Side-chain replacements in a minibinder against a clostridial heavy metal-binding domain protein

The binder covers a patch of largely hydrophobic strands, bordered by charged helical residues, on a heavy metal-binding domain-containing protein from Clostridium. All structures and binding outcomes here are computational estimates drawn from modelled interfaces, and none has been measured.

Target sequence: MICAKCGEKLTEEMINSGLCYQCGQNICIQKETEIFNEKLKEEKLQKKKLQEKVLKEQIEHFLMTTGYNFEEYKIIKYNKVICAETVIGTGFFSEFSASLSDFFGVEDEGFASKLDEARSSATYKLIRKAINVNANAILGLDFDYALFSKNIIAVIVNGTAVTVEKL

Starting minibinder, 86 residues: GKTRVFRIPADDMTPDQLRERLRELIREGREIDGADKLVFIIRGNISEDEFLRVLNDVLDIEDIGLRQLERLEQDPETNEFVVVIN

A model of the two together, with the target as the first chain:
Amino acid sequence: MICAKCGEKLTEEMINSGLCYQCGQNICIQKETEIFNEKLKEEKLQKKKLQEKVLKEQIEHFLMTTGYNFEEYKIIKYNKVICAETVIGTGFFSEFSASLSDFFGVEDEGFASKLDEARSSATYKLIRKAINVNANAILGLDFDYALFSKNIIAVIVNGTAVTVEKL
Amino acid sequence: GKTRVFRIPADDMTPDQLRERLRELIREGREIDGADKLVFIIRGNISEDEFLRVLNDVLDIEDIGLRQLERLEQDPETNEFVVVIN
């Protein structure tokens, strides 16, 4: 009889396994490596899921205002001026129109919904930028809208990332 | 500086495949080739709205702001999307 992996002749001691000693050890090591790698992948995935859950909770409770303070909080640090953007297509933009008031005069539920989604997306990005500079709140939240090109509007959000403490 | 031009035949790509392809090429152009300017020419049946959603995701993930987005348009003759990133 021969080893199923390498073709070496088997002794009688090895016939039950069908593998020579070296190939049997290699399969055992390979199985152990595969189990370890699979466990490592699973641990990475769990860590990623936990980080995402923590981030979602931070965003849900993230303090933001168009104003300059929060009741019951004091500002202990002005971390950074931050900005985020999202681009959307108008679909109805006239090539002769250069005024922002022209495209905001469009009464289309599809465009209004896109604009709402764009504001939400830009705000989400802004909050992540605030978290990245160790802030827990944003002051002076402000939305700007600019024509980027003929049919494309940039939705821009600005703010000051700050650290606040409850009084 | 160095400019890299990528032509992407996206006719048979899903939005997710296009997203991943753009991310790969941005990283290739910047990190491997050391390019200062990236030009993407995307041909496909993807709608403007769907393309912009893909692009917004890519710009967010790669931390590319409007100052770096030099050009974004659809060519009126070819209907290809042209994106230039500095």
């Amino acid at each position: 009889m021969i080893c199923a992996k390498c073709g070496e002749k088997l002794t009688e001691e090895m016939i039950n396994s069908g593998l020579c000693y070296q190939c049997g050890q290699n399969i055992c090591i390979q199985k152990e490596t595969e189990i370890f790698n699979e466990k490592l992948k699973e641990e990475k995935l769990q860590k990623k899921k936990l980080q995402e859950k923590v981030l979602k909770e931070q965003i849900e409770h993230f303090l933001m205002t168009t104003g300059y303070n929060f009741e019951e909080y004091k500002i202990i640090k002005y971390n950074k001026v931050i900005c985020a953007e999202t681009v959307i297509g108008t679909g109805f933009f006239s090539e002769f129109s250069a005024s922002l008031s022209d495209f905001f005069g469009v009464e289309d539920e599809g465009f209004a919904s896109k604009l709402d989604e764009a504001r939400s997306s830009a705000t989400y990005k802004l909050i992540r930028k605030a978290i990245n500079v160790n802030a827990n709140a944003i002051l002076g939240l402000d939305f700007d809208y600019a024509l980027f090109s003929k049919n494309i509007i940039a939705v821009i959000v600005n703010g000051t990332a700050v650290t606040v403490e409850k009084l | 500086g160095k400019t890299r031009v990528f032509r992407i035949p996206a006719d048979d790509m899903t939005p997710d495949q296009l997203r991943e392809r753009l991310r790969e090429l941005i990283r290739e152009g910047r990190e491997i080739d050391g390019a200062d300017k990236l030009v993407f020419i995307i041909r496909g049946n993807i709608s403007e709205d769907e393309f912009l959603r893909v692009l917004n995701d890519v710009l967010d993930i790669e931390d590319i702001g409007l100052r770096q987005l030099e050009r974004l348009e659809q060519d009126p003759e070819t209907n290809e999307f042209v994106v230039v990133i500095n």

In the starting model, the binder's second helix sets Leu52 and Asn56 against the target's strands, while its Asp49, Arg53 and Asp60 form salt bridges. Binder Leu66 and Leu69, in the following loop, and Leu72, in the third strand, gather around target Phe148. Each variant is made from, and compared with, the best design so far, called the template.

The D60N variant is inferior by the score. In the template, binder Asp60 lies against target Lys125 and forms a salt bridge with Arg128, whereas the variant cannot be placed reliably on the target. Asparagine has nearly the same shape but no charge, which suggests that the charge matters beside these basic residues.

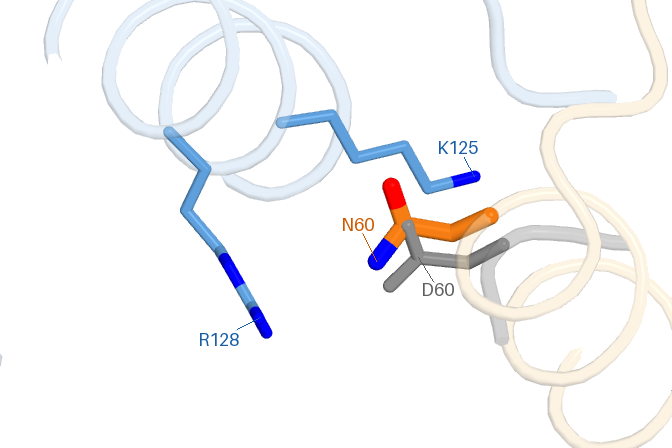
D60N beside target Lys125 and Arg128, with the old side chain in gray, the new one in orange and target residues in blue. In every panel, a dashed line is a polar contact in that particular model; the discussion ignores those that don't recur across predictions.

Combining D49L, R53K and L66M gives a far inferior score. Binder Asp49 and Arg53 originally pair with target Lys114 and Glu117, and Leu66 rests on target Glu85, Phe148 and Ile156. No dependable complex emerges after the replacements. Loss of the acid at position 49 is a plausible cause, but the three effects cannot be separated.

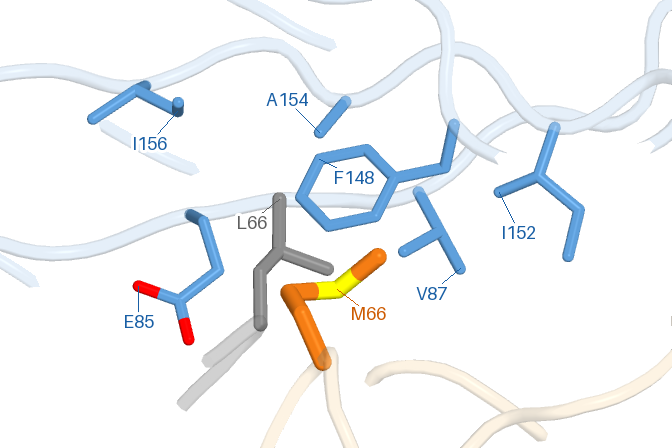
L66M with target Glu85, Val87, Phe148, Ile152, Ala154 and Ile156.

L72V leaves the score essentially unchanged. Valine touches target Phe148 and Ile152 just as leucine does, and binder Leu66 picks up a contact with target Ala154. A shorter aliphatic side chain appears sufficient on this strand, but with no clear advantage the template keeps Leu72.

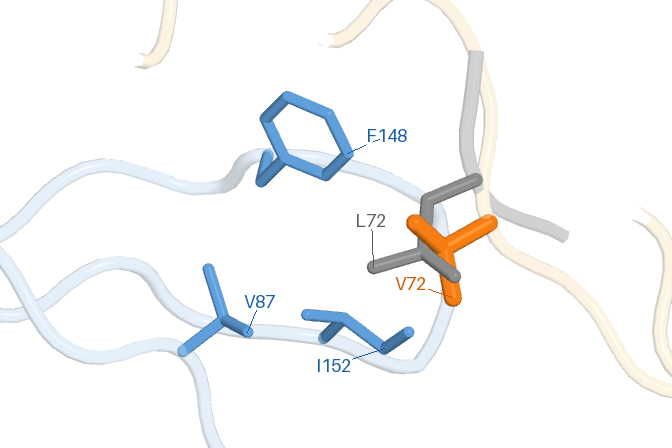
L72V with target Val87, Phe148 and Ile152.

With L52S, the design is far inferior by the score. Leu52 reaches from the binder's helix to target Ile88 and Ile152, and with serine the model finds no convincing placement. A small polar group probably cannot cover these two hydrophobic side chains.

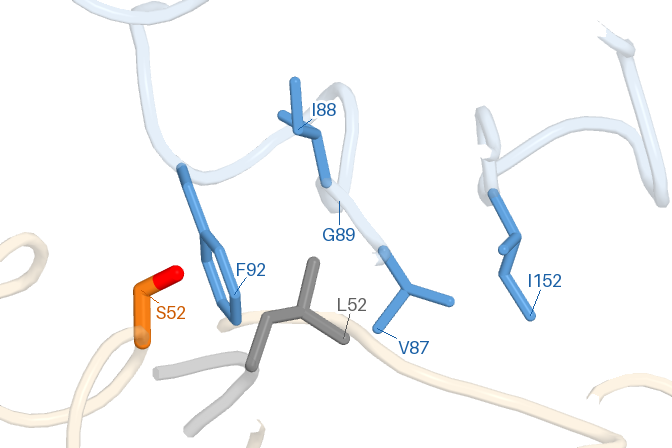
L52S near target Val87, Ile88, Gly89, Phe92 and Ile152.

The loop replacement L69R is also far inferior to the template. Binder Leu69 leans on the ring of target Phe148, while the arginine variant has no well-defined bound arrangement. A long, charged side chain seems a poor substitute in this nonpolar contact.

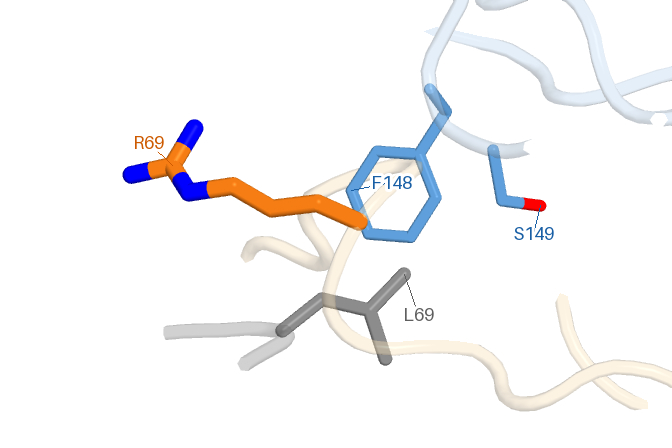
L69R, overlaid on the template's pose, with target Phe148 and Ser149.

A variant carrying E48Y, D60Y and L69Y ranks as greatly inferior by the score. Beforehand, binder Glu48 only grazes target Gly89, Asn151 and Ile152, Asp60 engages target Lys125 and Arg128, and Leu69 meets target Phe148. The new complex is too uncertain to assign contacts to the tyrosines. Removing the Asp60 charge may contribute, as D60N suggests, though added bulk at any of the sites could also be responsible.

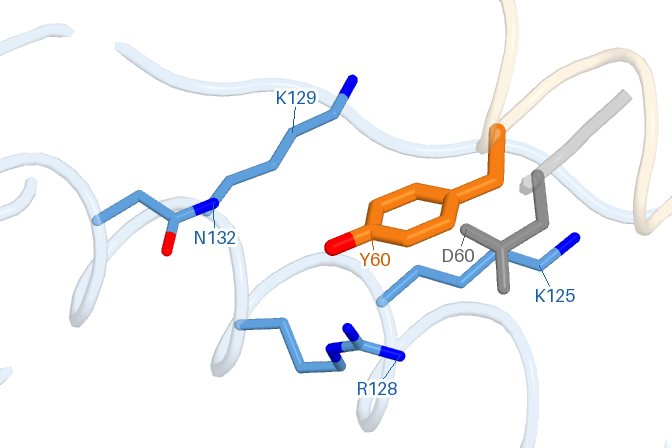
D60Y with target Lys125, Arg128, Lys129 and Asn132.

N56S produces a far inferior score. From the binder's helix, Asn56 fits against target Thr86 and Val87 and forms a hydrogen bond to the Val87 backbone. The serine variant lacks a trustworthy pose. Serine can form hydrogen bonds too, but it is probably too short to reach the same backbone site.

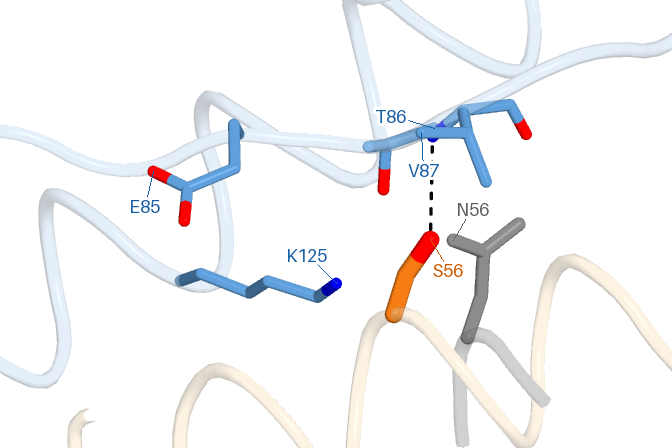
N56S beside target Glu85, Thr86, Val87 and Lys125.

By the score, L72H is far inferior. It exchanges the binder leucine lying on target Phe148 and Ile152 for a polar ring, and the model no longer settles on a complex. Since valine is tolerated here, the polarity or flat shape of histidine is a likelier cause than a strict need for leucine.

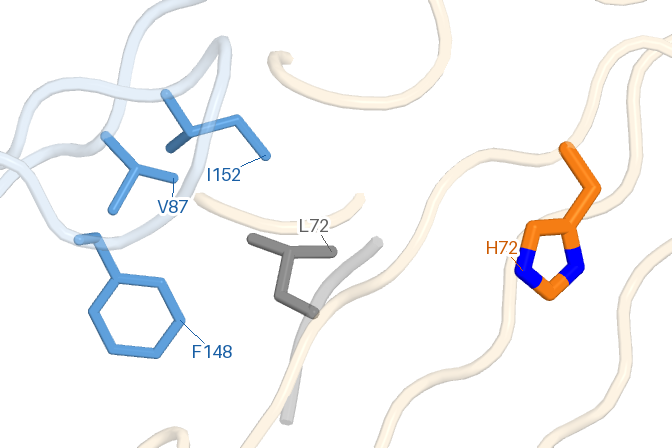
L72H, overlaid on the template's pose, with target Val87, Phe148 and Ile152.

The E48L variant is superior by the score. Where the glutamate on the binder's helix merely brushes target Gly89, Asn151 and Ile152, leucine packs against Ile152. Elsewhere, binder Leu66 gains a contact with target Ala154, and binder Leu72 with target Val87. Trading a little-used charge for a nonpolar side chain plausibly extends the hydrophobic interface. This variant becomes the template.

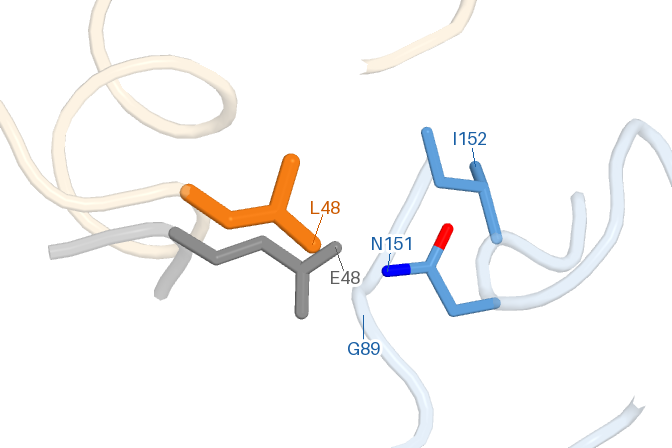
E48L with target Gly89, Asn151 and Ile152.

I61L scores about level with the new template. Position 61 belongs to the binder's second helix, but neither isoleucine nor leucine makes a lasting contact with the target, consistent with a neutral exchange. Ile61 is retained.

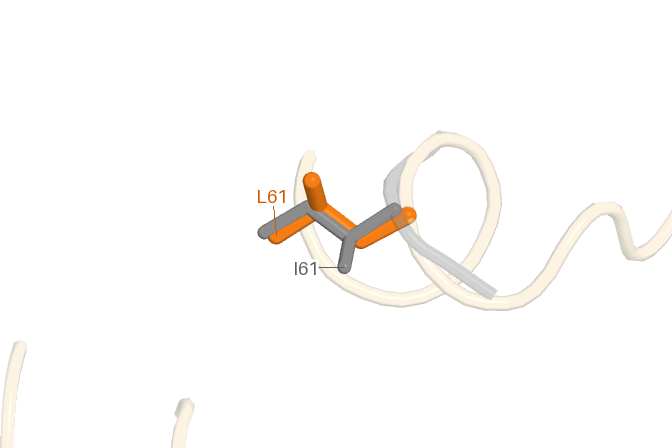
I61L, with no target residue near enough to be drawn.

On its own, D49M is far inferior by the score. Methionine cannot reproduce the salt bridge from binder Asp49 to target Lys114, and the variant's position on the target is uncertain. This result, in line with the earlier variant containing D49L, suggests that the site calls for a charge partner, even though neighbouring position 48 benefits from a hydrophobic residue.

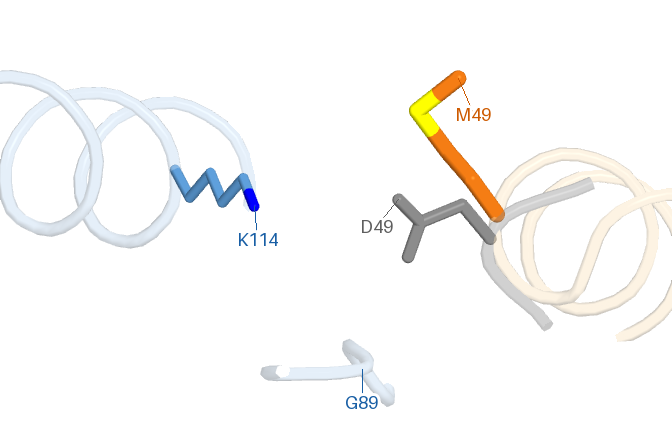
D49M near target Gly89 and Lys114.

Together, L66Y, L72V and E77K give a superior score. Binder Tyr66 preserves the leucine's backbone hydrogen bond to target Glu85 and its packing against Glu85, Phe148, Ala154 and Ile156, and it also reaches Ala146. Binder Val72 stays on target Phe148 and Ile152 but gives up the Val87 contact and a backbone hydrogen bond to Ser149. Loop position 77 has no persistent target contact with either side chain, and binder Asn56 regains packing against target Val87. Broader coverage of the strands by the tyrosine ring is a reasonable explanation, although no variant isolates it. All three replacements pass into the template.

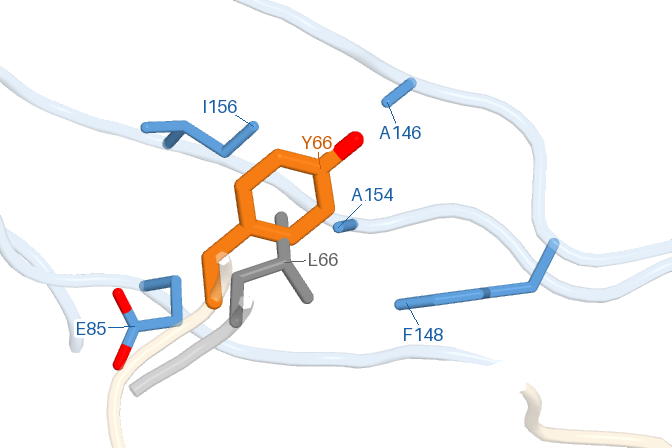
L66Y with target Glu85, Ala146, Phe148, Ala154 and Ile156.

The combination of L69S, V72I and E73D is far inferior by the score. In the template, binder Leu69 and Val72 share target Phe148, Val72 also meets target Ile152, and Glu73 skims target Ser149 and Ile152. The variant yields no reliable complex. Serine at 69 is the least conservative change and may uncover Phe148, but the two strand replacements cannot be excluded.

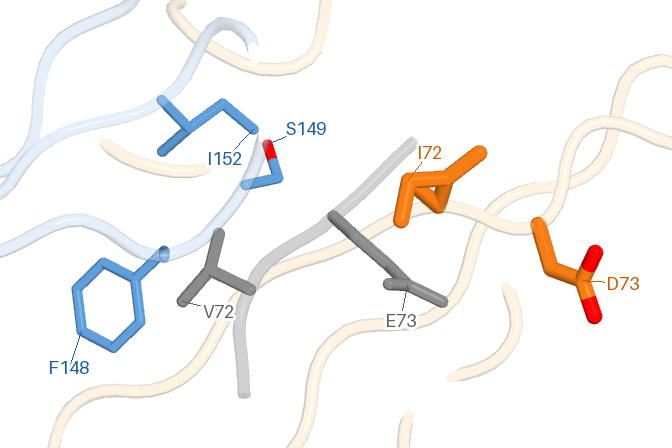
V72I and E73D, overlaid on the template's pose, with target Phe148, Ser149 and Ile152.

N56F proves greatly inferior to the template. Phenylalanine lacks the amide that links binder Asn56 to the backbone of target Val87, and it needs more room beside Thr86. No credible placement is found. With serine also unfavorable, the site appears to require both the reach and the hydrogen bonding of asparagine.

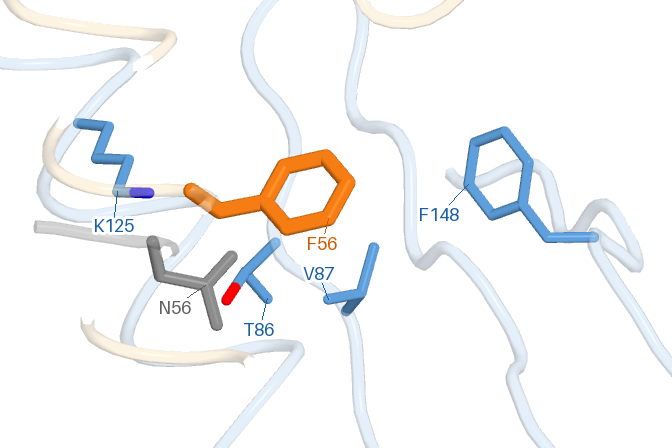
N56F beside target Thr86, Val87, Lys125 and Phe148.

For L48K, the score is inferior. The binder's lysine still lies against target Ile152 and even adds a hydrogen bond to the backbone of Asn151. That bond may not repay the cost of partly burying a charge, a reading that also fits the advantage of leucine over glutamate. Leu48 stays.

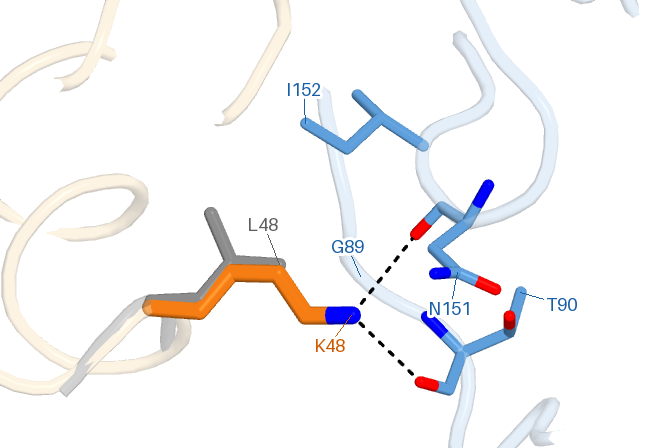
L48K with target Gly89, Thr90, Asn151 and Ile152.

V72Y is far inferior by the score. The binder's compact valine sits against target Phe148 and Ile152, whereas tyrosine leaves the bound arrangement unresolved. Like histidine, it may be too bulky or too polar for a space that accepts leucine and valine.

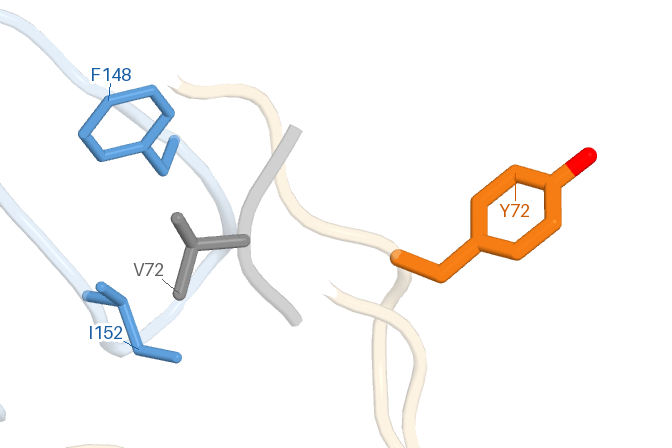
V72Y, overlaid on the template's pose, with target Phe148 and Ile152.

The helix replacement L59M yields a superior score. Binder Leu59 has no consistent contact with the target, but methionine packs against target Glu85. Its longer, unbranched side chain probably spans a gap that leucine cannot. Met59 is carried into the template.

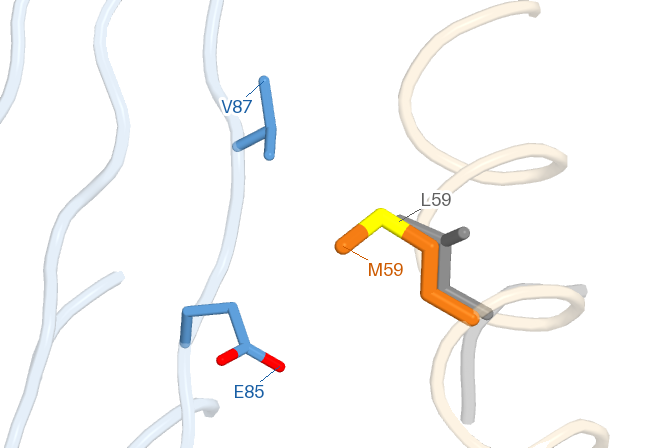
L59M near target Glu85 and Val87.

Introducing D49E, M59L and Y66L makes the design far inferior by the score. Binder Glu49 keeps the negative charge yet loses the salt bridge to target Lys114, with no stable contact in its place. Binder Leu59 gives up target Glu85 and only grazes Val87. At binder position 66, the tyrosine in this template covers target Cys83, Glu85 and Ile156; leucine exchanges Cys83 for Phe148 and keeps the backbone hydrogen bond to Glu85. The lost bridge hints that side-chain length matters at 49, but the other two replacements undo parts of earlier superior variants, so the cause may be shared.

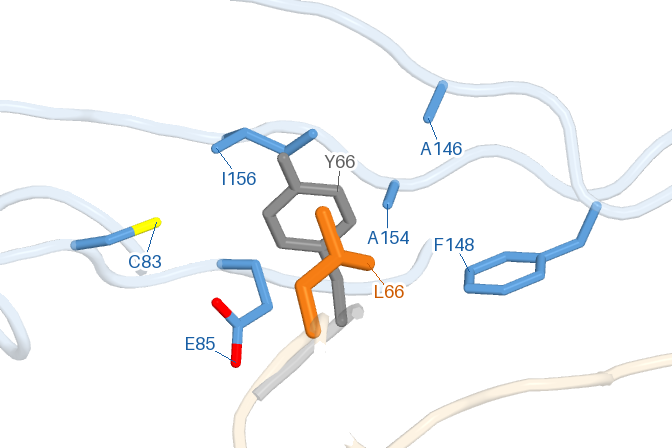
Y66L with target Cys83, Glu85, Ala146, Phe148, Ala154 and Ile156.

The best design overall carries E48L, L59M, L66Y, L72V and E77K. It is far superior to the starting design by the score, and its interface is predicted with confidence.

Final sequence: GKTRVFRIPADDMTPDQLRERLRELIREGREIDGADKLVFIIRGNISLDEFLRVLNDVMDIEDIGYRQLERVEQDPKTNEFVVVIN

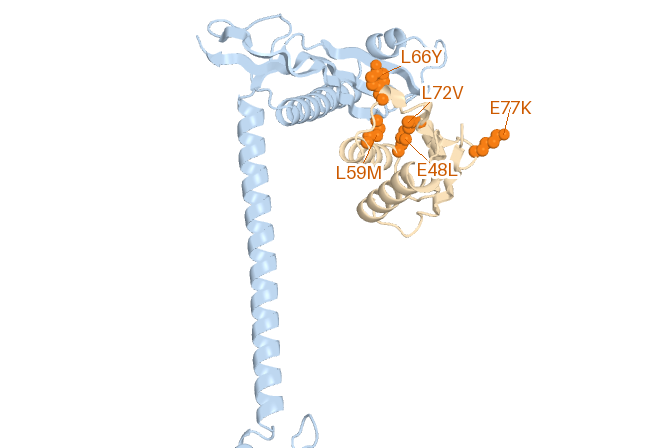
The whole final complex, with the target in pale blue, the binder in pale orange and side chains that differ from the start as orange spheres.

The predictions favor a binder that covers the target's strands with well-fitted, mostly nonpolar side chains. On the binder's helix, these are Leu48 against target Ile152, Leu52 against Ile88 and the longer Met59 against Glu85. Binder Leu69 and a modest aliphatic residue at 72, valine or leucine, flank target Phe148. Binder position 66 has room for a tyrosine over target Cys83, Glu85 and Ile156, though its benefit is seen only in combination.

The predictions also favor three polar anchors: binder Asp49 paired with target Lys114, binder Asp60 paired with target Arg128, and binder Asn56 bonded to the backbone of target Val87. The changes to avoid are neutralizing either aspartate, exchanging Asn56 for a shorter or aromatic residue, placing a small polar group at 52 or a charge at 48 or 69, and putting a ring at 72.